# Fitting a Nanobody to a Nonpolar Patch with a Charged Rim

How do you cover a patch of oily side chains when arginine and lysine stand around its edge? A binder has to shield the hydrocarbon while leaving the charges with water or a polar partner. That is the problem posed by this site on a helix-turn-helix transcriptional regulator from Priestia.

Target sequence: MMNKTKKLYSYKRNEKLIQARKGRELTQKQTAAIFGTSRQYICQIERGERRPGPEFAEKLAKFFAMSVQDLR

Starting nanobody: EVQLVESGGGLVQPGGSLRLSCAASGVTGDDFPGGWFRQAPGKGREFVATHISFSGSGRTNYADSVKGRFTISRDNAGNSVYLQMNSLRAEDTAVYYCLFNARSSSSSRGYYLYWGQGTQVTVSS

The predicted pose of the binder on its target:
């Protein structure tokens, strides 16, 4: 298991991302399918447990009309 | 105003082929995703395929149930998306919806997800 200080993410929910997804009437599963990733990974990003890598963050930001900084 | 026009649905025998088209107007950019979902009676909307383009390069993703049989593509301008459906089966029967995540050409707002009204595909002997 990784040391928490090395992988410490905010456990604060990413409400901007959650509302952007819900406003487009997409489930986490549908969102994951659109981007070719897992529902679990989308869920982790929304819960603040994981940060998307730079390339994926840019795709999410463009799709959901968010800043990359809101996602990383 | 953004408009999505779907076409190409119909009745086909098992093993047959159909080509769906979706043309978007009132959108800007060549970096927006396009795709297809489908909905059979009494079921939720199911992912079929997407074409995600960034800076002119594209990435496609398919539902496992259609891999090897369906091919998504888009035209050079990126305002139309196509779904070539081969080796059709009864379980492919559904209303097929195109989607575009795009920026309106007449609006300063960000990207929105637009859905078509759907085209019926029926696979029956």

All structures and outcomes here come from computation, not measurement. Residues are numbered sequentially along each chain, without an antibody numbering scheme. Every mutation is in the nanobody, and each mutant is built on and compared with the best design so far.

## CDR3 beside the target's Phe63 and Arg24

What does Asn101Gln do? Asn101 rests against the target's Phe63 and hydrogen bonds to its backbone.

Prediction: The effect is negative, and no reliable binding pose emerges. Glutamine offers the same amide one carbon farther out, which may overshoot the backbone partner.

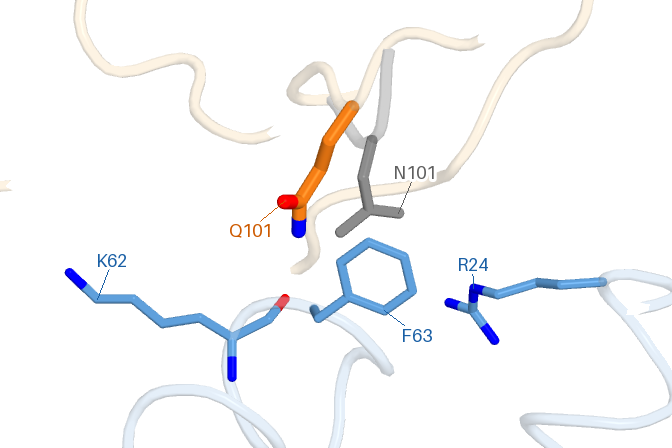
Asn101Gln near the target's Arg24, Lys62 and Phe63, with the old side chain gray, the new one orange and target residues blue. Throughout, dashed lines are the polar contacts of just the one model drawn; the text goes by what most predictions agree on, which may be fewer bonds.

How about Leu113Arg, replacing a side chain that lies against the target's Arg24 and Leu26?

Prediction: Negative, with an uncertain pose. A charged group probably suits this spot less well than leucine's hydrocarbon.

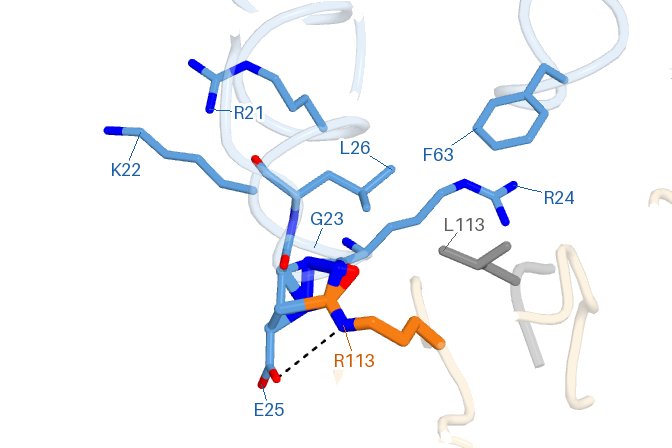
Leu113Arg near the target's Arg24, Leu26 and Phe63.

## CDR2 and CDR3 across the patch and rim

What happens with Phe54Tyr plus Tyr112Gln? Phe54 leans on the target's Lys59 and Lys62, while Tyr112 only grazes its Arg24.

Prediction: The effect is strongly positive, and both mutations carry forward. Tyr54 packs against the target's Glu55 and Lys59 and hydrogen bonds to that lysine; Gln112 stays marginal. A ring with a polar tip plausibly suits lysine's oily stem and charged end, though neither mutation is tested alone.

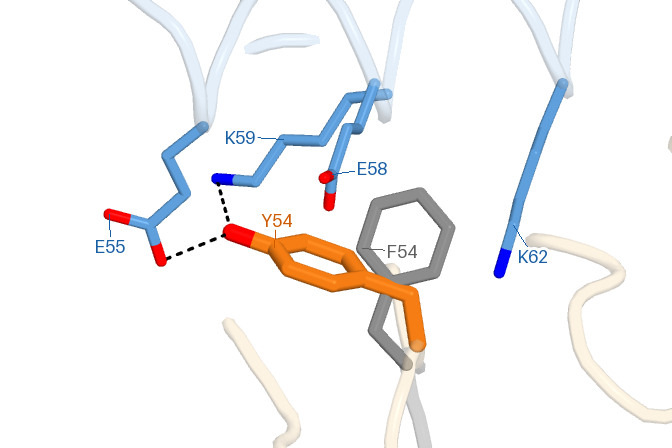
Phe54Tyr among the target's Glu55, Glu58, Lys59 and Lys62.

What comes of Thr50Pro with Arg59Tyr? Thr50 touches the target's Ile34 and hydrogen bonds to its backbone. The nanobody's Arg59 sits near a like charge, the target's Lys59.

Prediction: A large negative effect, with no dependable pose. Proline may distort the nanobody's strand, outweighing any relief from repulsion.

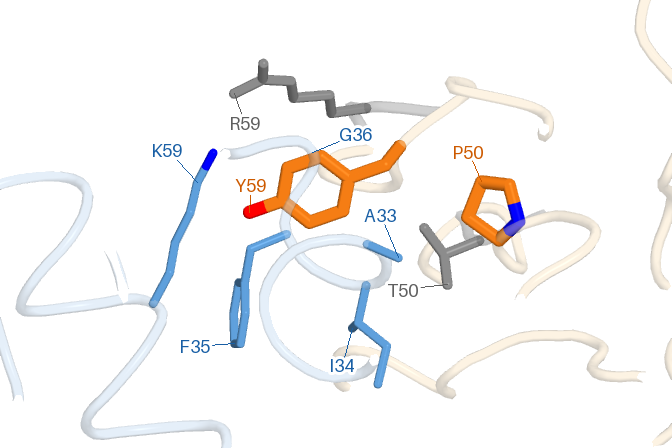
Thr50Pro and Arg59Tyr near the target's Ile34, Phe35 and Lys59.

How does Leu113Val fare, shortening the side chain that meets the target's Arg24 and Leu26?

Prediction: The effect is negative. Valine keeps Arg24 but touches the target's Phe63 instead of Leu26, perhaps filling the space less fully.

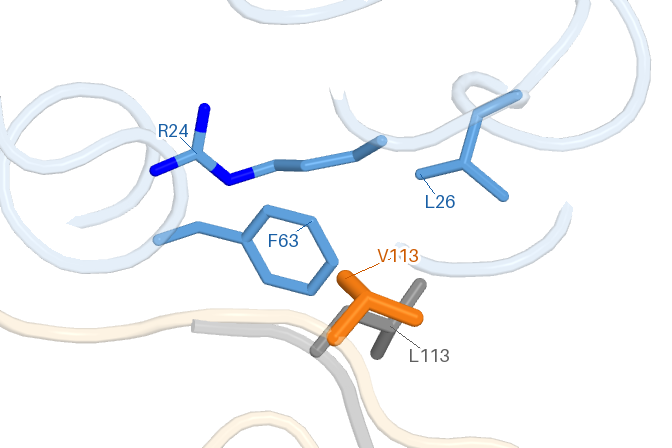
Leu113Val beside the target's Arg24, Leu26 and Phe63.

What about Thr50Asn, Ile52Val, Asn101Lys and Tyr111Arg together? Thr50 and Ile52 cover the target's Ile34, Ile52 also reaches Phe35, and Asn101 holds Phe63. Tyr111 lies against the target's Lys62 and makes a backbone hydrogen bond with its Arg24.

Prediction: Strongly negative, and the pose is unresolved. Added positive charge near a basic rim is one suspect among several.

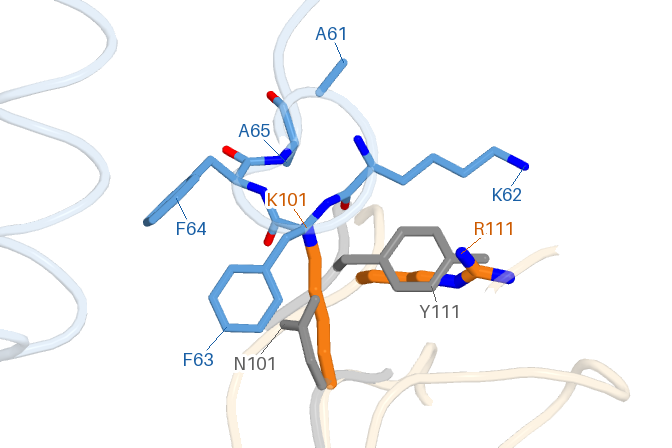
Asn101Lys and Tyr111Arg, laid onto the earlier design's pose, near the target's Lys62 and Phe63.

## The three loops and the lysine edge

What does Thr28Ile do in CDR1, where the threonine has no consistent contact with the target?

Prediction: The effect is large and negative, leaving no trustworthy pose. The contacts do not explain why.

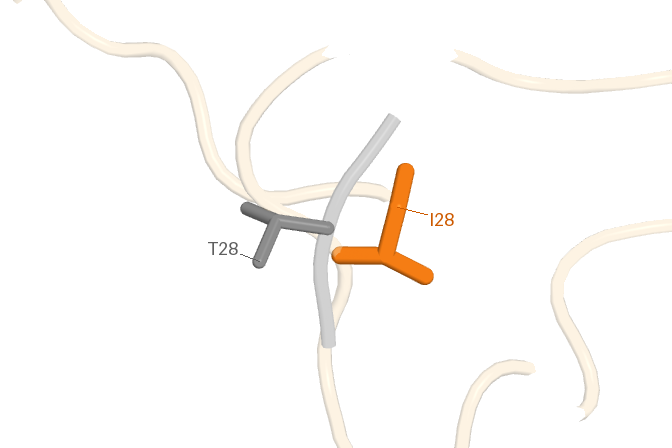
Thr28Ile, with no target residue close enough to draw.

How does Asn101Arg work out, replacing the amide that bonds to the target's Phe63 backbone?

Prediction: Strongly negative, without a credible pose. Arginine is probably too long for this spot, and its charge may be unwelcome near the target's Lys62.

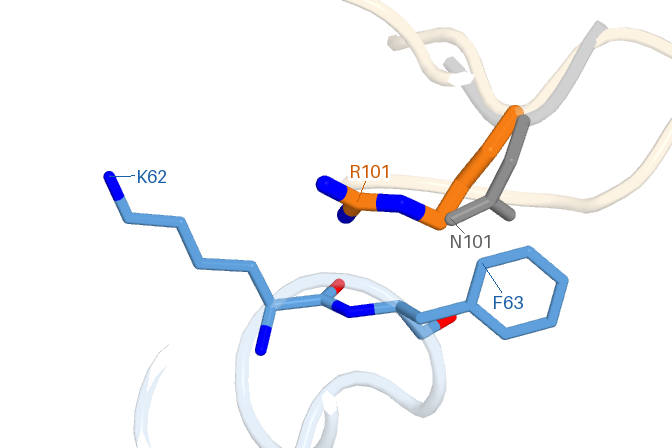
Asn101Arg, laid onto the earlier design's pose, near the target's Lys62 and Phe63.

What follows from Tyr54Ile? The tyrosine contacts the target's Glu55 and hydrogen bonds to its Lys59.

Prediction: A strongly negative effect, and the placement becomes uncertain. Isoleucine lacks both the flat ring and the hydroxyl, either of which may matter.

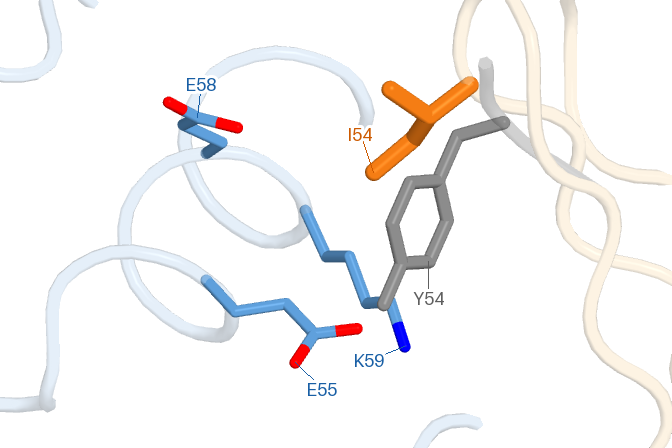
Tyr54Ile near the target's Glu55, Glu58 and Lys59.

What if Asp31Glu, Thr50Gly, Arg59Thr and Tyr111Arg come together? Asp31 forms a salt bridge with the target's Lys62. Thr50 holds the target's Ile34, Arg59 neighbors its Lys59, and Tyr111 meets its Arg24 and Lys62.

Prediction: The combined effect is strongly negative. Glu31 and Gly50 make no lasting contact, and Arg111 only brushes the target. Thr59 gains a hydrogen bond to the target's Lys59 and the nanobody's Phe47 gains packing on Ile34, apparently too little to compensate.

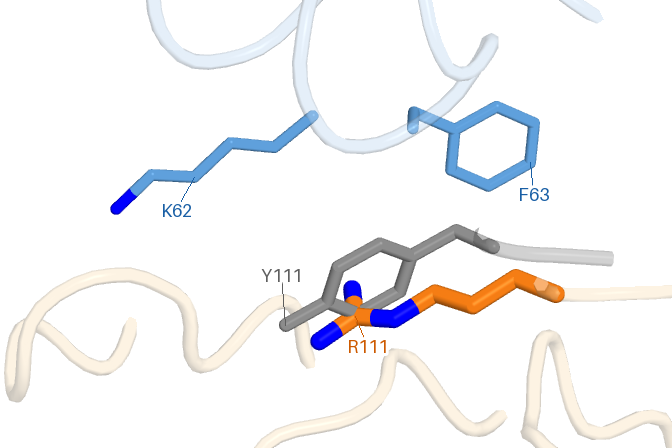
Tyr111Arg near the target's Lys62 and Phe63.

What does Tyr111Trp bring, enlarging the ring that lies on the target's Lys62?

Prediction: A large negative effect. The backbone hydrogen bond with the target's Arg24 survives, but the ring packs against Ala65 instead of Lys62. Being aromatic seems insufficient here; shape probably matters too.

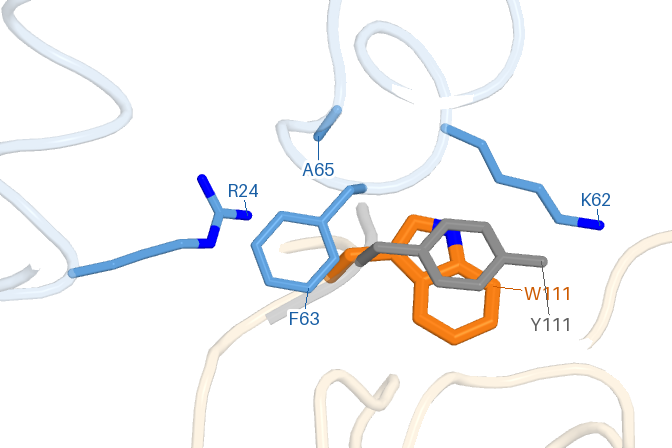
Tyr111Trp among the target's Arg24, Lys62, Phe63 and Ala65.

How do Ile52Glu, Tyr54Phe, Tyr111Arg and Gln112Arg fare as a set? Ile52 covers the target's Ile34 and Phe35, Tyr54 bonds to its Lys59, Tyr111 rests on its Lys62, and Gln112 skims its Arg24.

Prediction: Strongly negative. Glu52 trades nonpolar packing for a salt bridge with the target's Lys59, and Phe54 touches both lysines without a hydrogen bond. Arg111 keeps its backbone bond but puts positive charge beside Lys62, while Arg112 finds no steady partner. One new ion pair apparently cannot pay for all this.

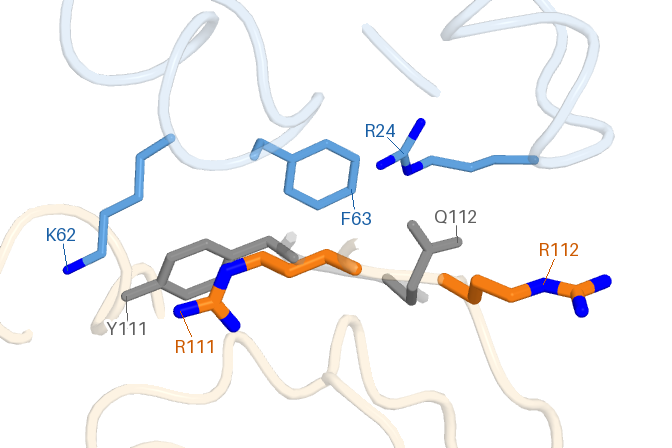
Tyr111Arg and Gln112Arg near the target's Arg24, Lys62 and Phe63.

What about Tyr54His, a smaller polar ring in place of the one touching the target's Glu55 and Lys59?

Prediction: The effect is strongly negative. His54 has no stable contact, and the nanobody's Asn61 loses its hydrogen bond to the target's Ile34 backbone. Histidine may lack the reach to steady this edge.

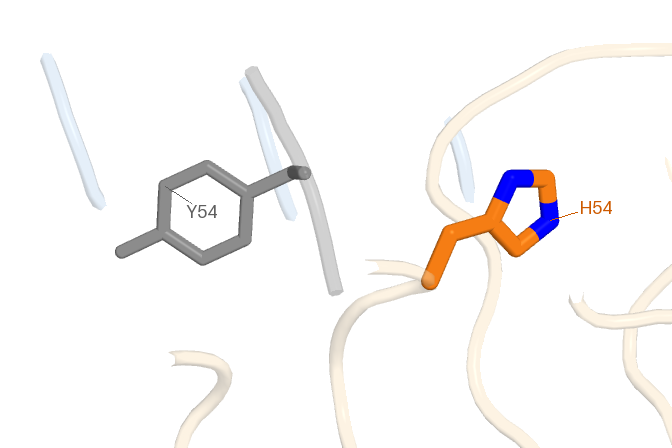
Tyr54His, with the old binder laid onto the new pose and no target residue close enough to draw.

## Around the target's Ile34, Phe63 and Lys62

What results from Thr28Ile, Pro33Leu, Thr50Val and Arg109Gly? Pro33 touches the target's Phe63, and Thr50 packs against and hydrogen bonds to its Ile34. Thr28 and Arg109 have no regular partners.

Prediction: The effect is positive, and all four carry forward. Leu33 stays on Phe63 and Val50 on Ile34, now without the hydrogen bond. Ile28 and Gly109 make no steady contact, and the nanobody's Leu113 leaves the target's Leu26. Better nonpolar coverage may help, but no single mutation can be credited. Thr28Ile is strongly negative alone, so context evidently matters.

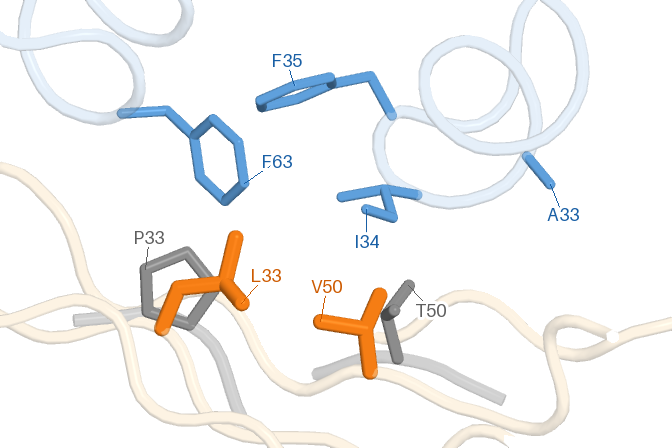
Thr50Val and Pro33Leu beside the target's Ile34, Phe35 and Phe63.

How does Tyr111Ala with Leu113Glu turn out? In the best design so far, Tyr111 lies on the target's Lys62, and Leu113 on its Arg24 and Phe63.

Prediction: Strongly negative, with no convincing pose. Glutamate could in principle pair with Arg24, but giving up two packing side chains probably costs more.

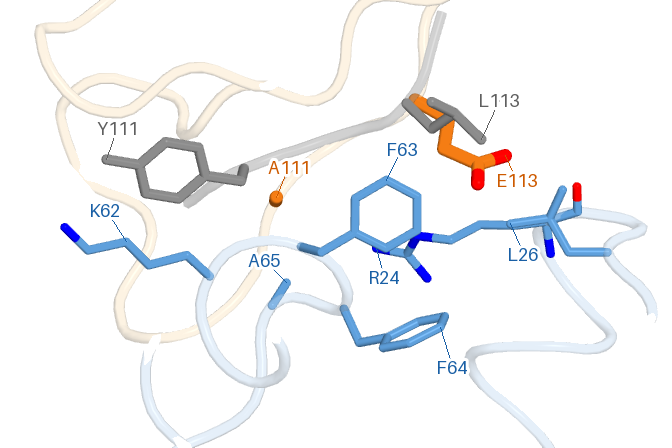
Tyr111Ala and Leu113Glu, laid onto the earlier design's pose, near the target's Arg24, Lys62 and Phe63.

What do Asp31Asn and Tyr111Arg do? Both old residues engage the target's Lys62, through a salt bridge and packing respectively.

Prediction: The negative effect is large. Both contacts disappear, although Arg111 makes a backbone hydrogen bond with the target's Arg24 and Leu113 regains the target's Leu26. Removing an acid while adding a base likely suits this rim poorly.

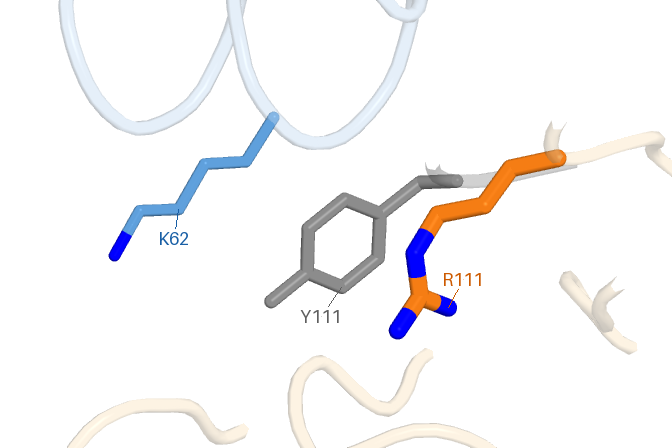
Tyr111Arg beside the target's Lys62.

And Leu99Asn with Tyr111Phe? Leu99, in CDR3, just reaches the target's Ile34, while Tyr111 packs against its Lys62.

Prediction: Strongly negative, with no settled pose. The missing hydroxyl could be responsible, or asparagine could disturb the nanobody's own packing.

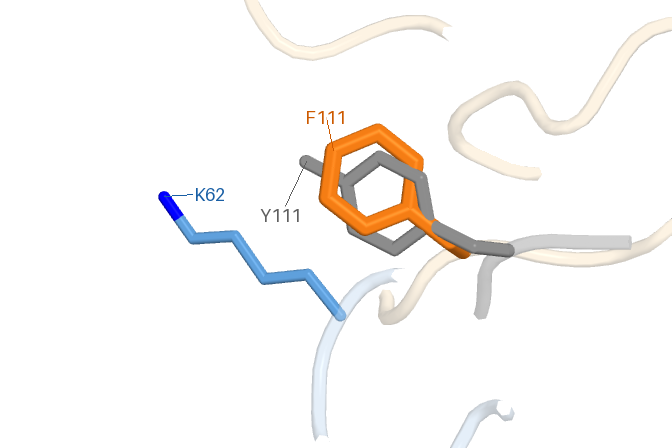
Tyr111Phe beside the target's Lys62.

What does Gly29Ser change, at a CDR1 position with no persistent target contact?

Prediction: The effect is positive, and the mutation is kept. Serine makes no steady contact either, so the interface offers no explanation. It may restrain the loop, since glycine is unusually flexible.

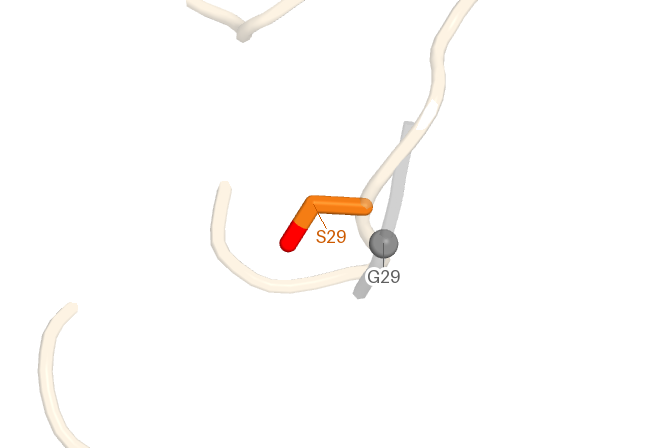
Gly29Ser, with no target residue close enough to draw.

What happens with Ser55Tyr, Asn101Val, Tyr111Asn and Leu113Gln? Ser55 hydrogen bonds to the target's Lys62, on which Tyr111 rests. Asn101 bonds to the target's Phe63 backbone, and Leu113 touches its Arg24 and Phe63.

Prediction: A strongly negative effect. Tyr55 only grazes the target's Glu58, Val101 touches Phe63 without the hydrogen bond, and Asn111 stays on Lys62. Gln113 bonds to Arg24 but leaves Phe63. Other contacts shift too, with the nanobody's Tyr54 leaving Lys62. Looser engagement of Lys62 and Phe63 is a plausible cause.

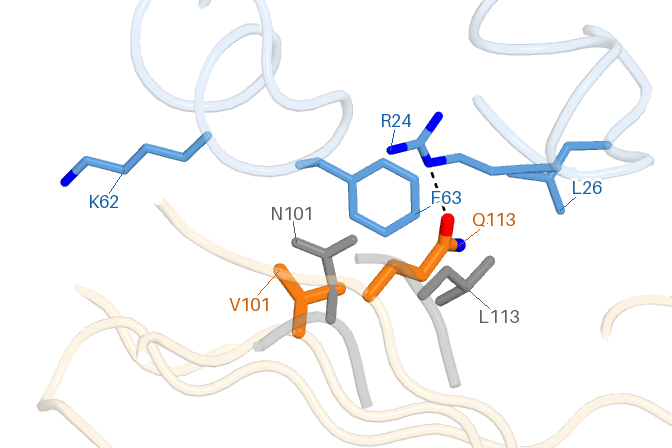
Asn101Val and Leu113Gln near the target's Arg24, Leu26, Lys62 and Phe63.

## What this target wants

The best design overall is the Gly29Ser mutant, which also carries Thr28Ile, Pro33Leu, Thr50Val, Phe54Tyr, Arg109Gly and Tyr112Gln. Its predicted improvement over the start is large, and its interface is modelled with confidence.

Final nanobody: EVQLVESGGGLVQPGGSLRLSCAASGVISDDFLGGWFRQAPGKGREFVAVHISYSGSGRTNYADSVKGRFTISRDNAGNSVYLQMNSLRAEDTAVYYCLFNARSSSSSGGYQLYWGQGTQVTVSS

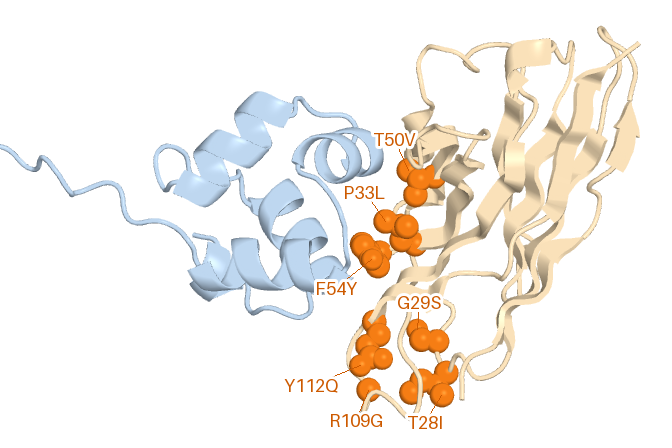
The whole final complex, with the target pale blue, the binder pale orange and side chains that differ from the start as orange spheres.

The predictions favor nonpolar side chains over the patch. The nanobody's Phe37, Phe47 and Val50 cover the target's Ile34, Ile52 meets Phe35, and Leu33 and Leu113 meet Phe63. Short amides supply anchors, with the nanobody's Asn61 and Asn101 bonding to the backbone of the target's Ile34 and Phe63.

At the rim, they favor tyrosine at nanobody positions 54 and 111, lying against the target's lysines, with Asp31 and Ser55 as polar partners for its Lys62. In the final model, Tyr54 also reaches Phe63 and no longer hydrogen bonds to Lys59, so its packing may count as much as its hydroxyl.

They disfavor longer side chains at 101, replacements for Tyr54, Tyr111 or Leu113, and added positive charge in CDR3, though some of that evidence comes from combined mutations. Even CDR1 positions without steady target contact can shift the prediction either way, so changes there are best judged in context.